# Side-chain replacements in a minibinder against endoribonuclease YbeY

The binder covered a surface of Clostridia endoribonuclease YbeY made of hydrophobic strand residues, one face of a neighbouring helix, and a loop bearing tyrosine and acidic side chains. All structures and binding outcomes described here were predicted by computation, and none was measured.

Target sequence: MFFHNLKIEGEGKVNYKKIARAVYKELKQKAKLKAEVVLVNEEEIKKLNAENRNVDKVTDVLSFPALDGIRNKILDPKDYPYELDGDRLFVGSVALCLEQAKRQADELGHSTEREYVYLVIHGLLHLFGFDHMTDEDKKEMRSHEKSILKRLKIEEEE

Starting binder, 83 residues: MPLVAVAAKDIKIAEAIARAIGGEVPPPEELPLAKPIRFSLARNGKGELVLITVYFFVEPDDELRKKARQTVKQLIEELKREQ

Modelled complex:
């Protein structure tokens, strides 16, 4: 009865259920929520980045929020009736380029799985209104990223 | 009267949304004066990636927002059936 969650409709071999649960718990959400993760190739993500305002400058992930001004809010679906998708409040989409993520992981000496999970977390936090425009905002967002990775028992890299 | 501007890669899609919600497809030079409020990412029946962006020049009320979402959702379903 009280097991509302974030559902990620996502492509590929990423454990979205585990990631969604960690993000949902970290951000203390209570409502039935939905997000999408779309896998794109390098040409597609470069085109998306070139044609649209980019919320971040990482070329391996882009975020497309559905809601404005929700940073640090516990979402209530009655405040956003126009974004309900069935019984779930839609928070947005993340475009992820696994090919670019794998290349970046290899270049940095990181495990590929750790990099994929990090990029999904990063993209989801953008959907929830976090950014890195100021040093304080960057610190806040990074703190959530580290905490979520710890919940997932994934080693942090500095 | 709220001015709703729609940008999409396919001009016919932008025009369809604009028509459905009583808005317009703006000339490119006017787009910087509006704020993108809603993004929808989808693939059409040919597998091509489409980004649908809805702009408002004034803050929309709940009814206008709901109509825009309904129209975008319908167009996304039509896009998925394209060949």
């Amino acid at each position: 009865m009280f097991f509302h969650n974030l559902k990620i409709e996502g492509e590929g071999k990423v454990n979205y259920k585990k990631i969604a649960r960690a993000v949902y718990k970290e951000l203390k959400q209570k409502a039935k929520l939905k997000a999408e993760v779309v896998l794109v190739n390098e040409e597609e993500i470069k085109k998306l980045n070139a044609e649209n305002r980019n919320v971040d400058k990482v070329t391996d992930v882009l975020s497309f929020p559905a809601l404005d001004g929700i940073r640090n809010k516990i979402l209530d679906p009655k405040d956003y009736p126009y974004e309900l998708d069935g019984d779930r409040l839609f928070v947005g989409s993340v475009a992820l380029c696994l090919e670019q993520a794998k290349r970046q992981a290899d270049e940095l000496g990181h495990s590929t799985e750790r990099e994929y999970v990090y990029l999904v977390i990063h993209g989801l936090l953008h959907l929830f209104g976090f950014d890195h425009m100021t040093d304080e905002d960057k610190k806040e967002m990074r703190s959530h990223e580290k905490s979520i990775l710890k919940r997932l028992k994934i080693e942090e890299e500095e | 009267m709220p001015l709703v501007a729609v940008a999409a890669k396919d001009i016919k899609i932008a025009e369809a949304i604009a028509r459905a919600i009583g808005g317009e497809v703006p000339p490119p030079e006017e787009l910087p004066l509006a704020k993108p409020i809603r993004f929808s990412l989808a693939r059409n029946g040919k597998g091509e990636l489409v980004l649908i962006t809805v702009y408002f020049f004034v803050e929309p009320d709940d009814e206008l927002r709901k109509k825009a979402r309904q129209t975008v959702k319908q167009l996304i379903e039509e896009l998925k059936r394209e060949q």

At the start, binder strand residues F39, L41, L49 and L51 lay over a patch around target V38, L48 and F64, while binder R43 paired with target E44. The binder's second helix presented R65, R69 and K73 to the target's Y82–D85 loop. Each step was made in the parent sequence, meaning the best design up to that point, and was judged against it.

## Step 1: L41A and R69E

With L41A and R69E, the binder was expected to bind less tightly. Binder L41 had rested against target V38 and F64, and binder R69 had formed a salt bridge with target E83. The variant could not be placed reliably. Alanine probably left a hydrophobic gap, and glutamate may have repelled E83, but their effects were not separated. Neither was kept.

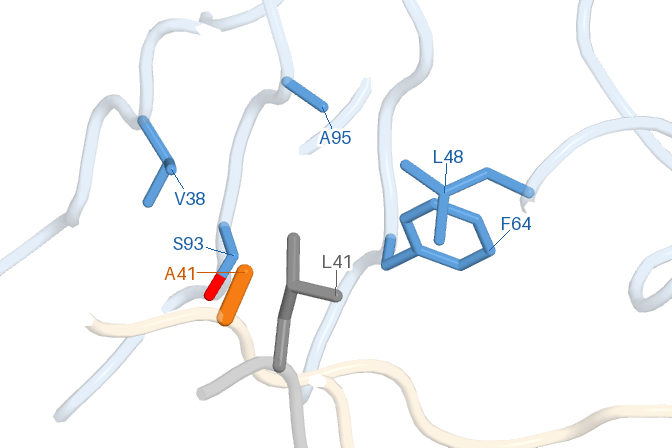
Binder L41A, with the old side chain in gray, the new one in orange, and target V38, L48, F64, S93 and A95 in blue. These views use one predicted model apiece and draw its polar contacts as dashes; the discussion ignores those that don't recur across predictions.

## Step 2: S40Y, K66I, K73R and Q74E

As a result of these replacements, predicted affinity increased. On the binder's third strand, Y40 hydrogen-bonded to target E83, where serine had made no lasting contact. On its second helix, I66 settled against target P81 and Y82, whereas lysine had only grazed Y82. Binder R73 traded a salt bridge with target D85 for a hydrogen bond to the L84 backbone, and position 74 stayed unengaged. Binder D62 also gained contact with target P81.

A closer fit to the loop plausibly explained the gain, though no single replacement could be credited. All four were carried forward.

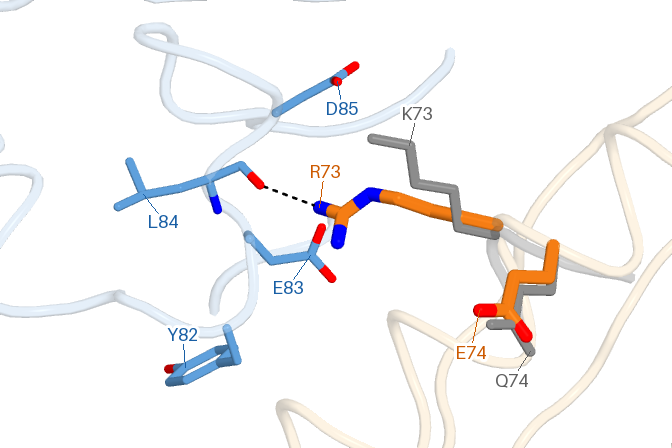
Binder K73R and Q74E beside target Y82, E83, L84 and D85.

## Step 3: L49E and L51I

As far as predicted binding went, L49E with L51I was highly detrimental. These leucines on the binder's fourth strand had both touched target L48, with L49 also meeting target E44 and L51 reaching target E51 and F64. No dependable binding arrangement emerged. A carboxylate near E44 was a likely liability, and branched isoleucine may have fitted differently from leucine. Both leucines stayed.

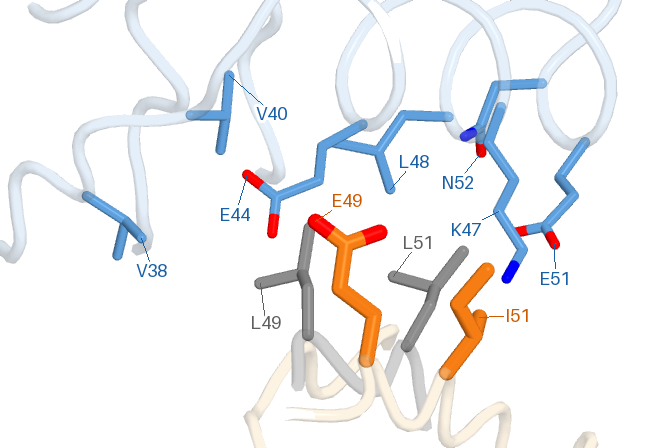
Binder L49E and L51I, overlaid on the earlier design's pose, near target E44, L48, E51 and N52.

## Step 4: K9L and R69Q

Swapped into the parent sequence, K9L and R69Q impaired modelled binding. On the binder's first strand, L9 lay against target K47 and E51, removing a like-charge approach to the former but also a salt bridge to the latter. Binder Q69 lost the salt bridge to target E83 and only brushed Y82 and L84.

Binder L41 and L49 gained some packing, while Y40 released target E83 and D62 released target P81. The added packing apparently did not make up for these losses, and the pair was dropped.

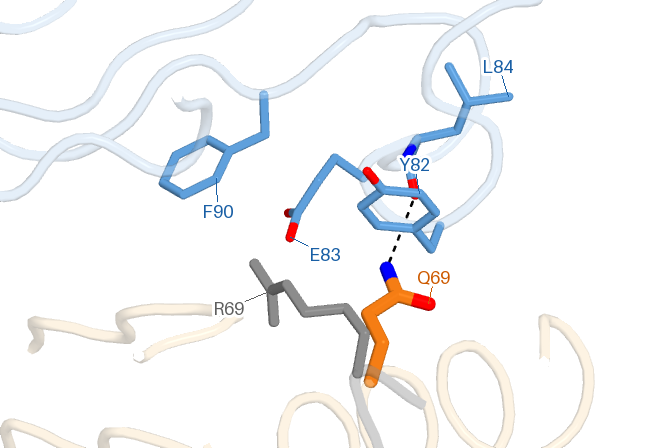
Binder R69Q with target Y82, E83, L84 and F90.

## Step 5: L49F

According to the prediction, L49F made the binder much worse at holding the target. Leucine had fitted against target E44 and L48, and phenylalanine yielded no trustworthy complex. Since the side chain remained hydrophobic, the size or rigid shape of the ring was the likely problem. L49 was retained.

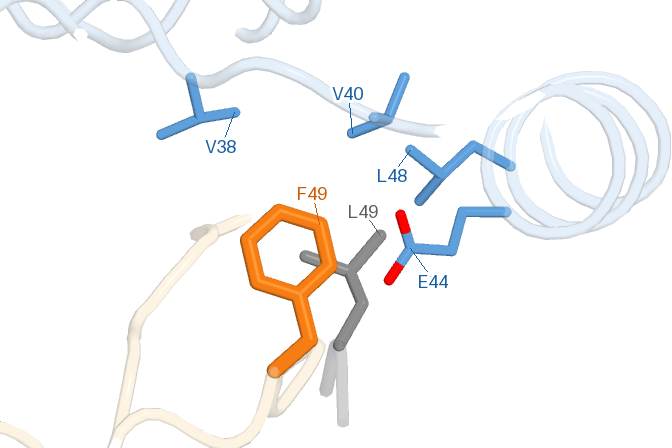
Binder L49F with target V38, V40, E44 and L48.

## Step 6: Y40F, R43E, L51D and R69E

With these four replacements, the binder was expected to bind far less tightly. Phenylalanine lacked the hydroxyl that Y40 had offered target E83. The glutamates reversed charges that had paired with target E44 and E83, and aspartate introduced a charge where leucine had covered target L48 and F64. Any of these could have contributed, and the variant's placement was too uncertain to say more. None was kept.

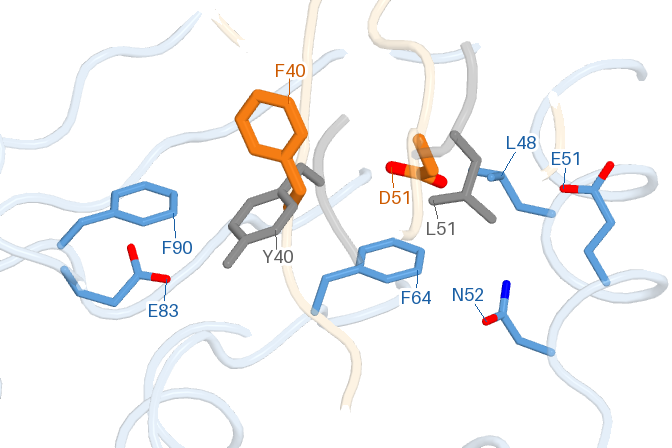
Binder L51D and Y40F, overlaid on the earlier design's pose, with target L48, F64, E83 and F90.

## Step 7: I66V

As a result of I66V, computed affinity decreased. Valine still touched target Y82 but no longer reached P81. Binder Y40 also lost its hydrogen bond to target E83, and binder D62 its contact with P81. This isolated change suggested that isoleucine's extra carbon helped seat the helix against the loop, and I66 stayed.

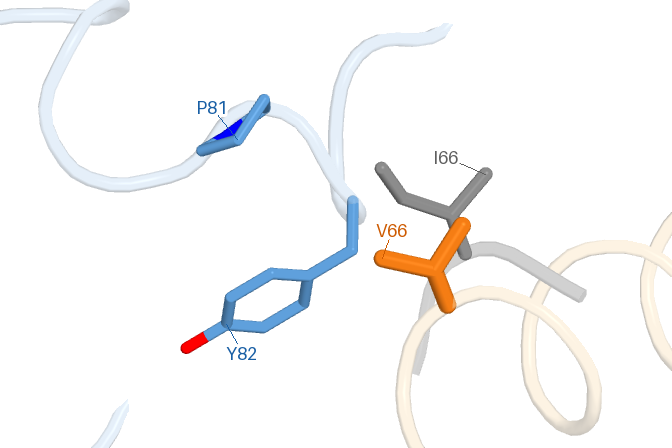
Binder I66V beside target P81 and Y82.

## Step 8: L41A and R65E

For predicted binding, L41A with R65E was strongly detrimental. In the parent sequence, L41 had nestled among target V38, L48 and F64, while R65 had leaned on target Y82. The variant had no well-defined position on the target. Alanine presumably underfilled the patch, and glutamate may have suited the aromatic ring and its acidic surroundings poorly. Both were discarded.

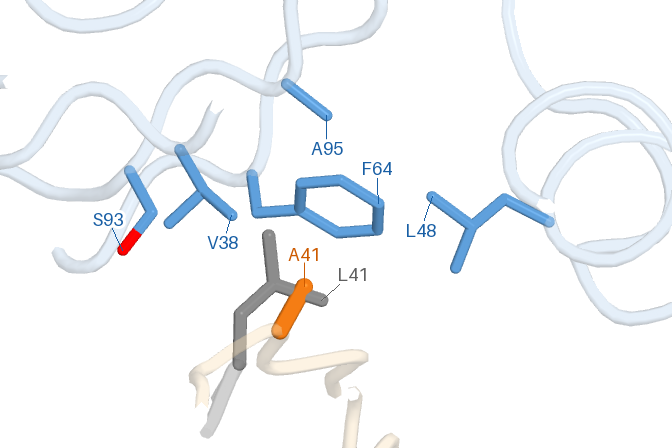
Binder L41A facing target V38, L48, F64, S93 and A95.

## Step 9: D10H and P36E

Introduced into the parent sequence, D10H and P36E boosted modelled binding. Neither position, on the binder's first and third strands respectively, held a consistent target contact before or after. Elsewhere, binder R43 gained a salt bridge with target E11. Proline generally fits strands poorly, so its removal may have helped indirectly, but the contacts did not establish a cause. Both were carried forward.

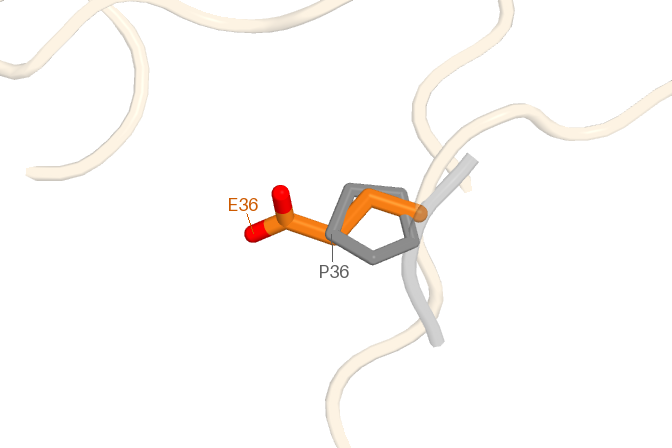
Binder P36E, with no target residue near enough to be drawn.

## Step 10: G45A

According to the prediction, G45A left the binder about as good at holding the target as before. This binder loop position engaged the target with neither residue, so the added methyl group seemingly had little to act on. The parent sequence kept glycine.

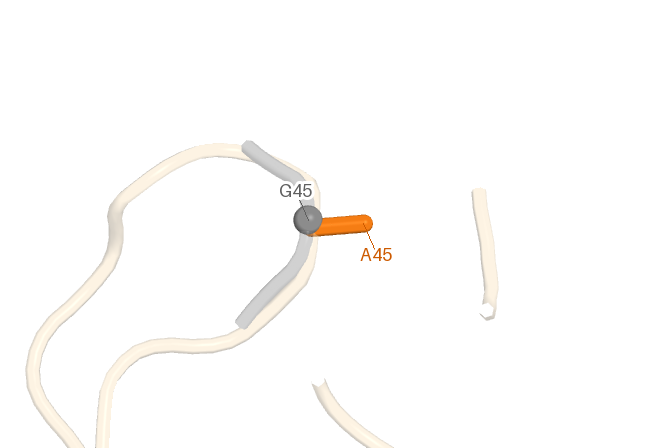
Binder G45A, with no target residue within drawing range.

## Step 11: F39S, L41F, L51H and R65I

With these replacements, the binder was expected to bind much less tightly. Binder S39 kept contact with target F64 but lost N52, and binder H51 kept target L48 but lost E51 and F64. Binder F41 added target S93 to leucine's contacts, and I65 still met target Y82.

Binder Y40 lost its hydrogen bond to target E83, R43 its salt bridge to target E44, and L49 its packing against target L48. Reshaping the hydrophobic face seemed to have disturbed its surroundings, and the set was dropped.

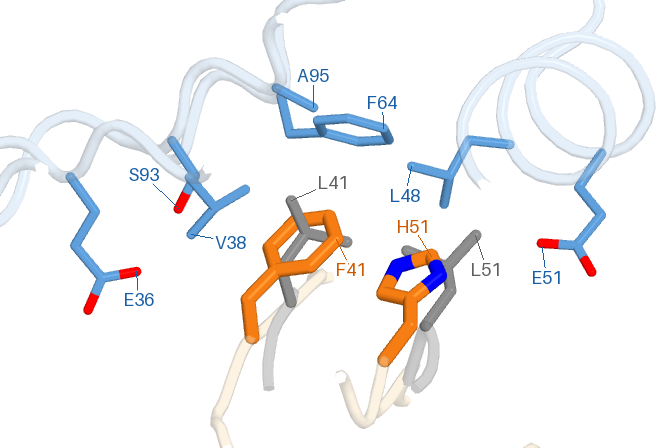
Binder L41F and L51H with target V38, L48, E51, F64 and S93.

## Step 12: F39Y and R65W

As a result of F39Y and R65W, predicted affinity fell. Binder Y39 preserved the packing against target N52 and F64 and added a hydrogen bond to N52, while binder W65 remained on target Y82. However, binder L51 lost target F64, and binder D62 lost Y82. The bulkier rings may have displaced neighbours at a cost the new hydrogen bond did not repay. Neither was kept.

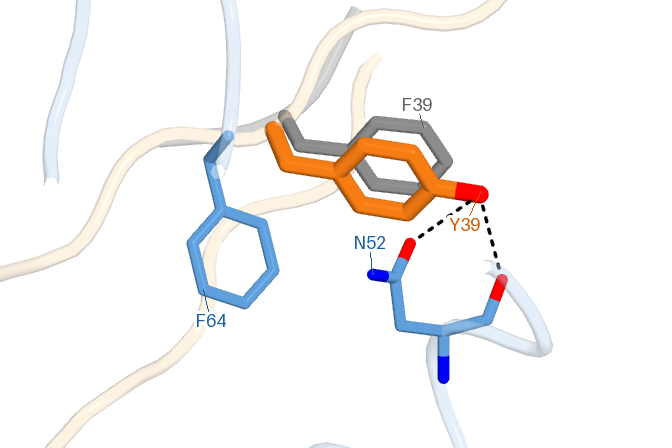
Binder F39Y beside target N52 and F64.

## Step 13: H10N, K35L, Q70R and R73H

As far as modelled binding went, this set was detrimental. Binder positions 10, 35 and 70 had no persistent target contact in either design. Binder H73 lost arginine's hydrogen bond to the target L84 backbone, and binder D62 lost target P81. Histidine's shorter reach was the most direct explanation, although it was not tested alone. The parent sequence was unchanged.

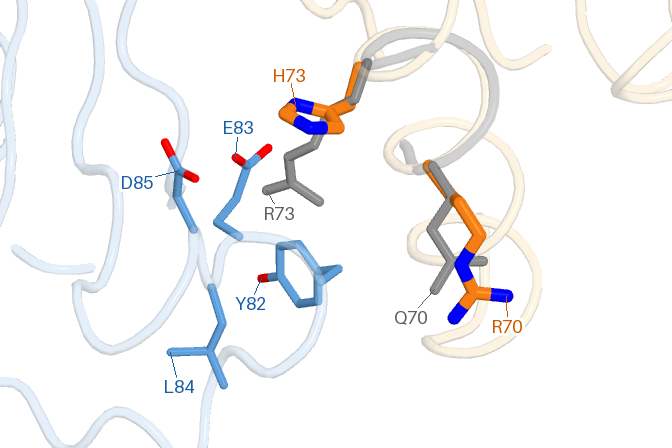
Binder R73H and Q70R near target Y82, E83, L84 and D85.

## Step 14: R38E, L41V, L51K and R65Y

Swapped into the parent sequence, these replacements severely impaired predicted binding. R38, on the binder's third strand, had bonded to the target A66 backbone and paired with target D68, which glutamate would tend to repel. Valine shortened binder position 41, lysine brought charge toward target L48 and F64, and tyrosine replaced the arginine on target Y82. Without a credible complex, the loss could not be apportioned. None was retained.

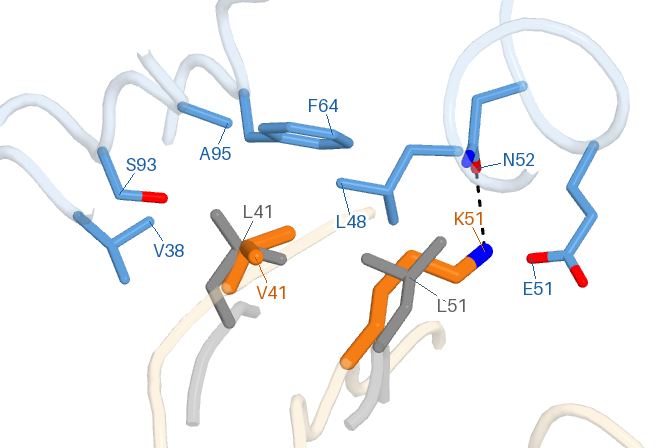
Binder L41V and L51K with target V38, L48, E51, N52 and F64.

## Step 15: I13T

According to the prediction, I13T made the binder far better at holding the target. Neither residue at this binder loop position steadily touched the target, but nearby binder I11 now packed against target E44, K47 and L48. Binder R43 gave up its salt bridge with E44, and binder L51 its contact with target F64.

The smaller, polar threonine may have let the loop rearrange and bring I11 onto the target helix, outweighing those losses. I13T was carried forward.

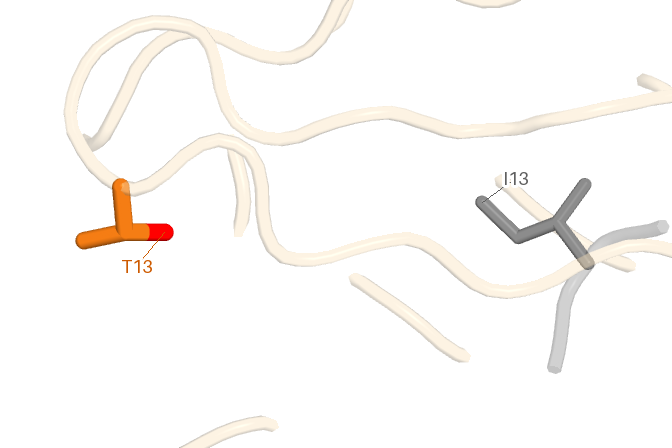
Binder I13T, with the old binder overlaid on the new pose and no target residue close enough to be drawn.

## Step 16: I37R, D62N, Q70R and R73H

With these replacements, the binder was expected to bind far less tightly. Binder D62 had rested on target Y82, and R73 had bonded to the target L84 backbone, whereas binder I37 and Q70 had no regular target partner. The variant's binding mode was uncertain. Weakened loop contacts or a strand unsettled by arginine at position 37 were possible causes. The set was discarded.

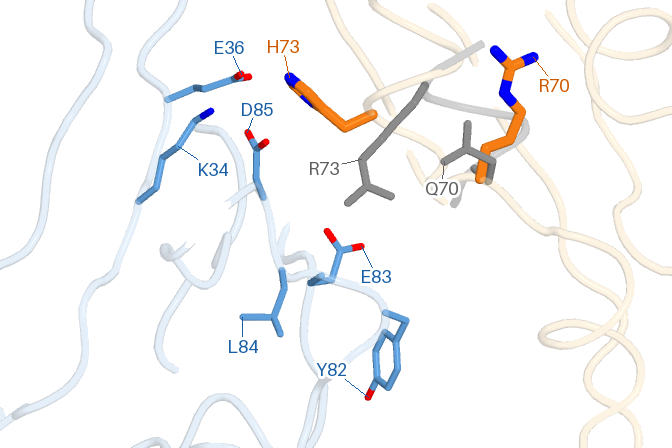
Binder R73H and Q70R, overlaid on the earlier design's pose, with target K34, E36 and Y82–D85.

## The design with D10H, I13T, P36E, S40Y, K66I, K73R and Q74E

The best design came from step 15. It was predicted to bind far better than the start, and its interface was modelled with confidence.

Final binder: MPLVAVAAKHIKTAEAIARAIGGEVPPPEELPLAKEIRFYLARNGKGELVLITVYFFVEPDDELRIKARQTVRELIEELKREQ

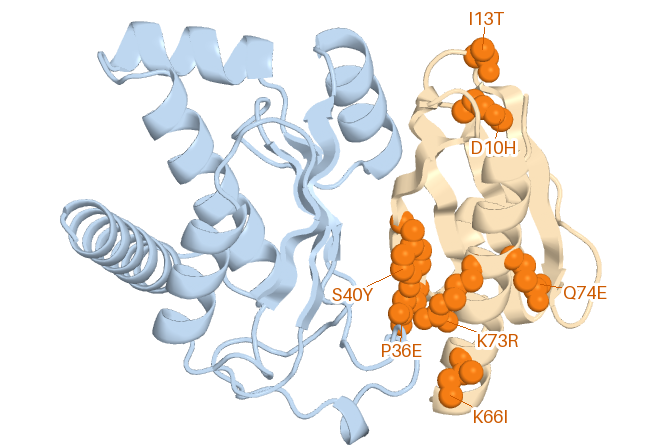
The whole final complex, with the target in pale blue, the binder in pale orange and side chains differing from the start as orange spheres.

On the target's V38, L48 and F64 patch, the predictions favored binder F39 and leucines at 41, 49 and 51. Every variant that altered these fared worse, though only L49F was tested alone. Threonine at binder position 13 was strongly favored, apparently because it let I11 cover the target helix.

Along the target's P81–L84 stretch, the favored binder used I66 against P81 and Y82, D62 and R65 against Y82, Y40 and R69 toward E83, and R73 toward the L84 backbone. Of these, only isoleucine's advantage over valine was isolated. Binder R38 and R43 complemented target D68 and E11.

Overall, the predictions favored closely fitted hydrophobic side chains bordered by arginines. They argued against charging or resizing the central leucines, placing acids where binder arginines met target carboxylates, and shortening the side chains that reached the loop.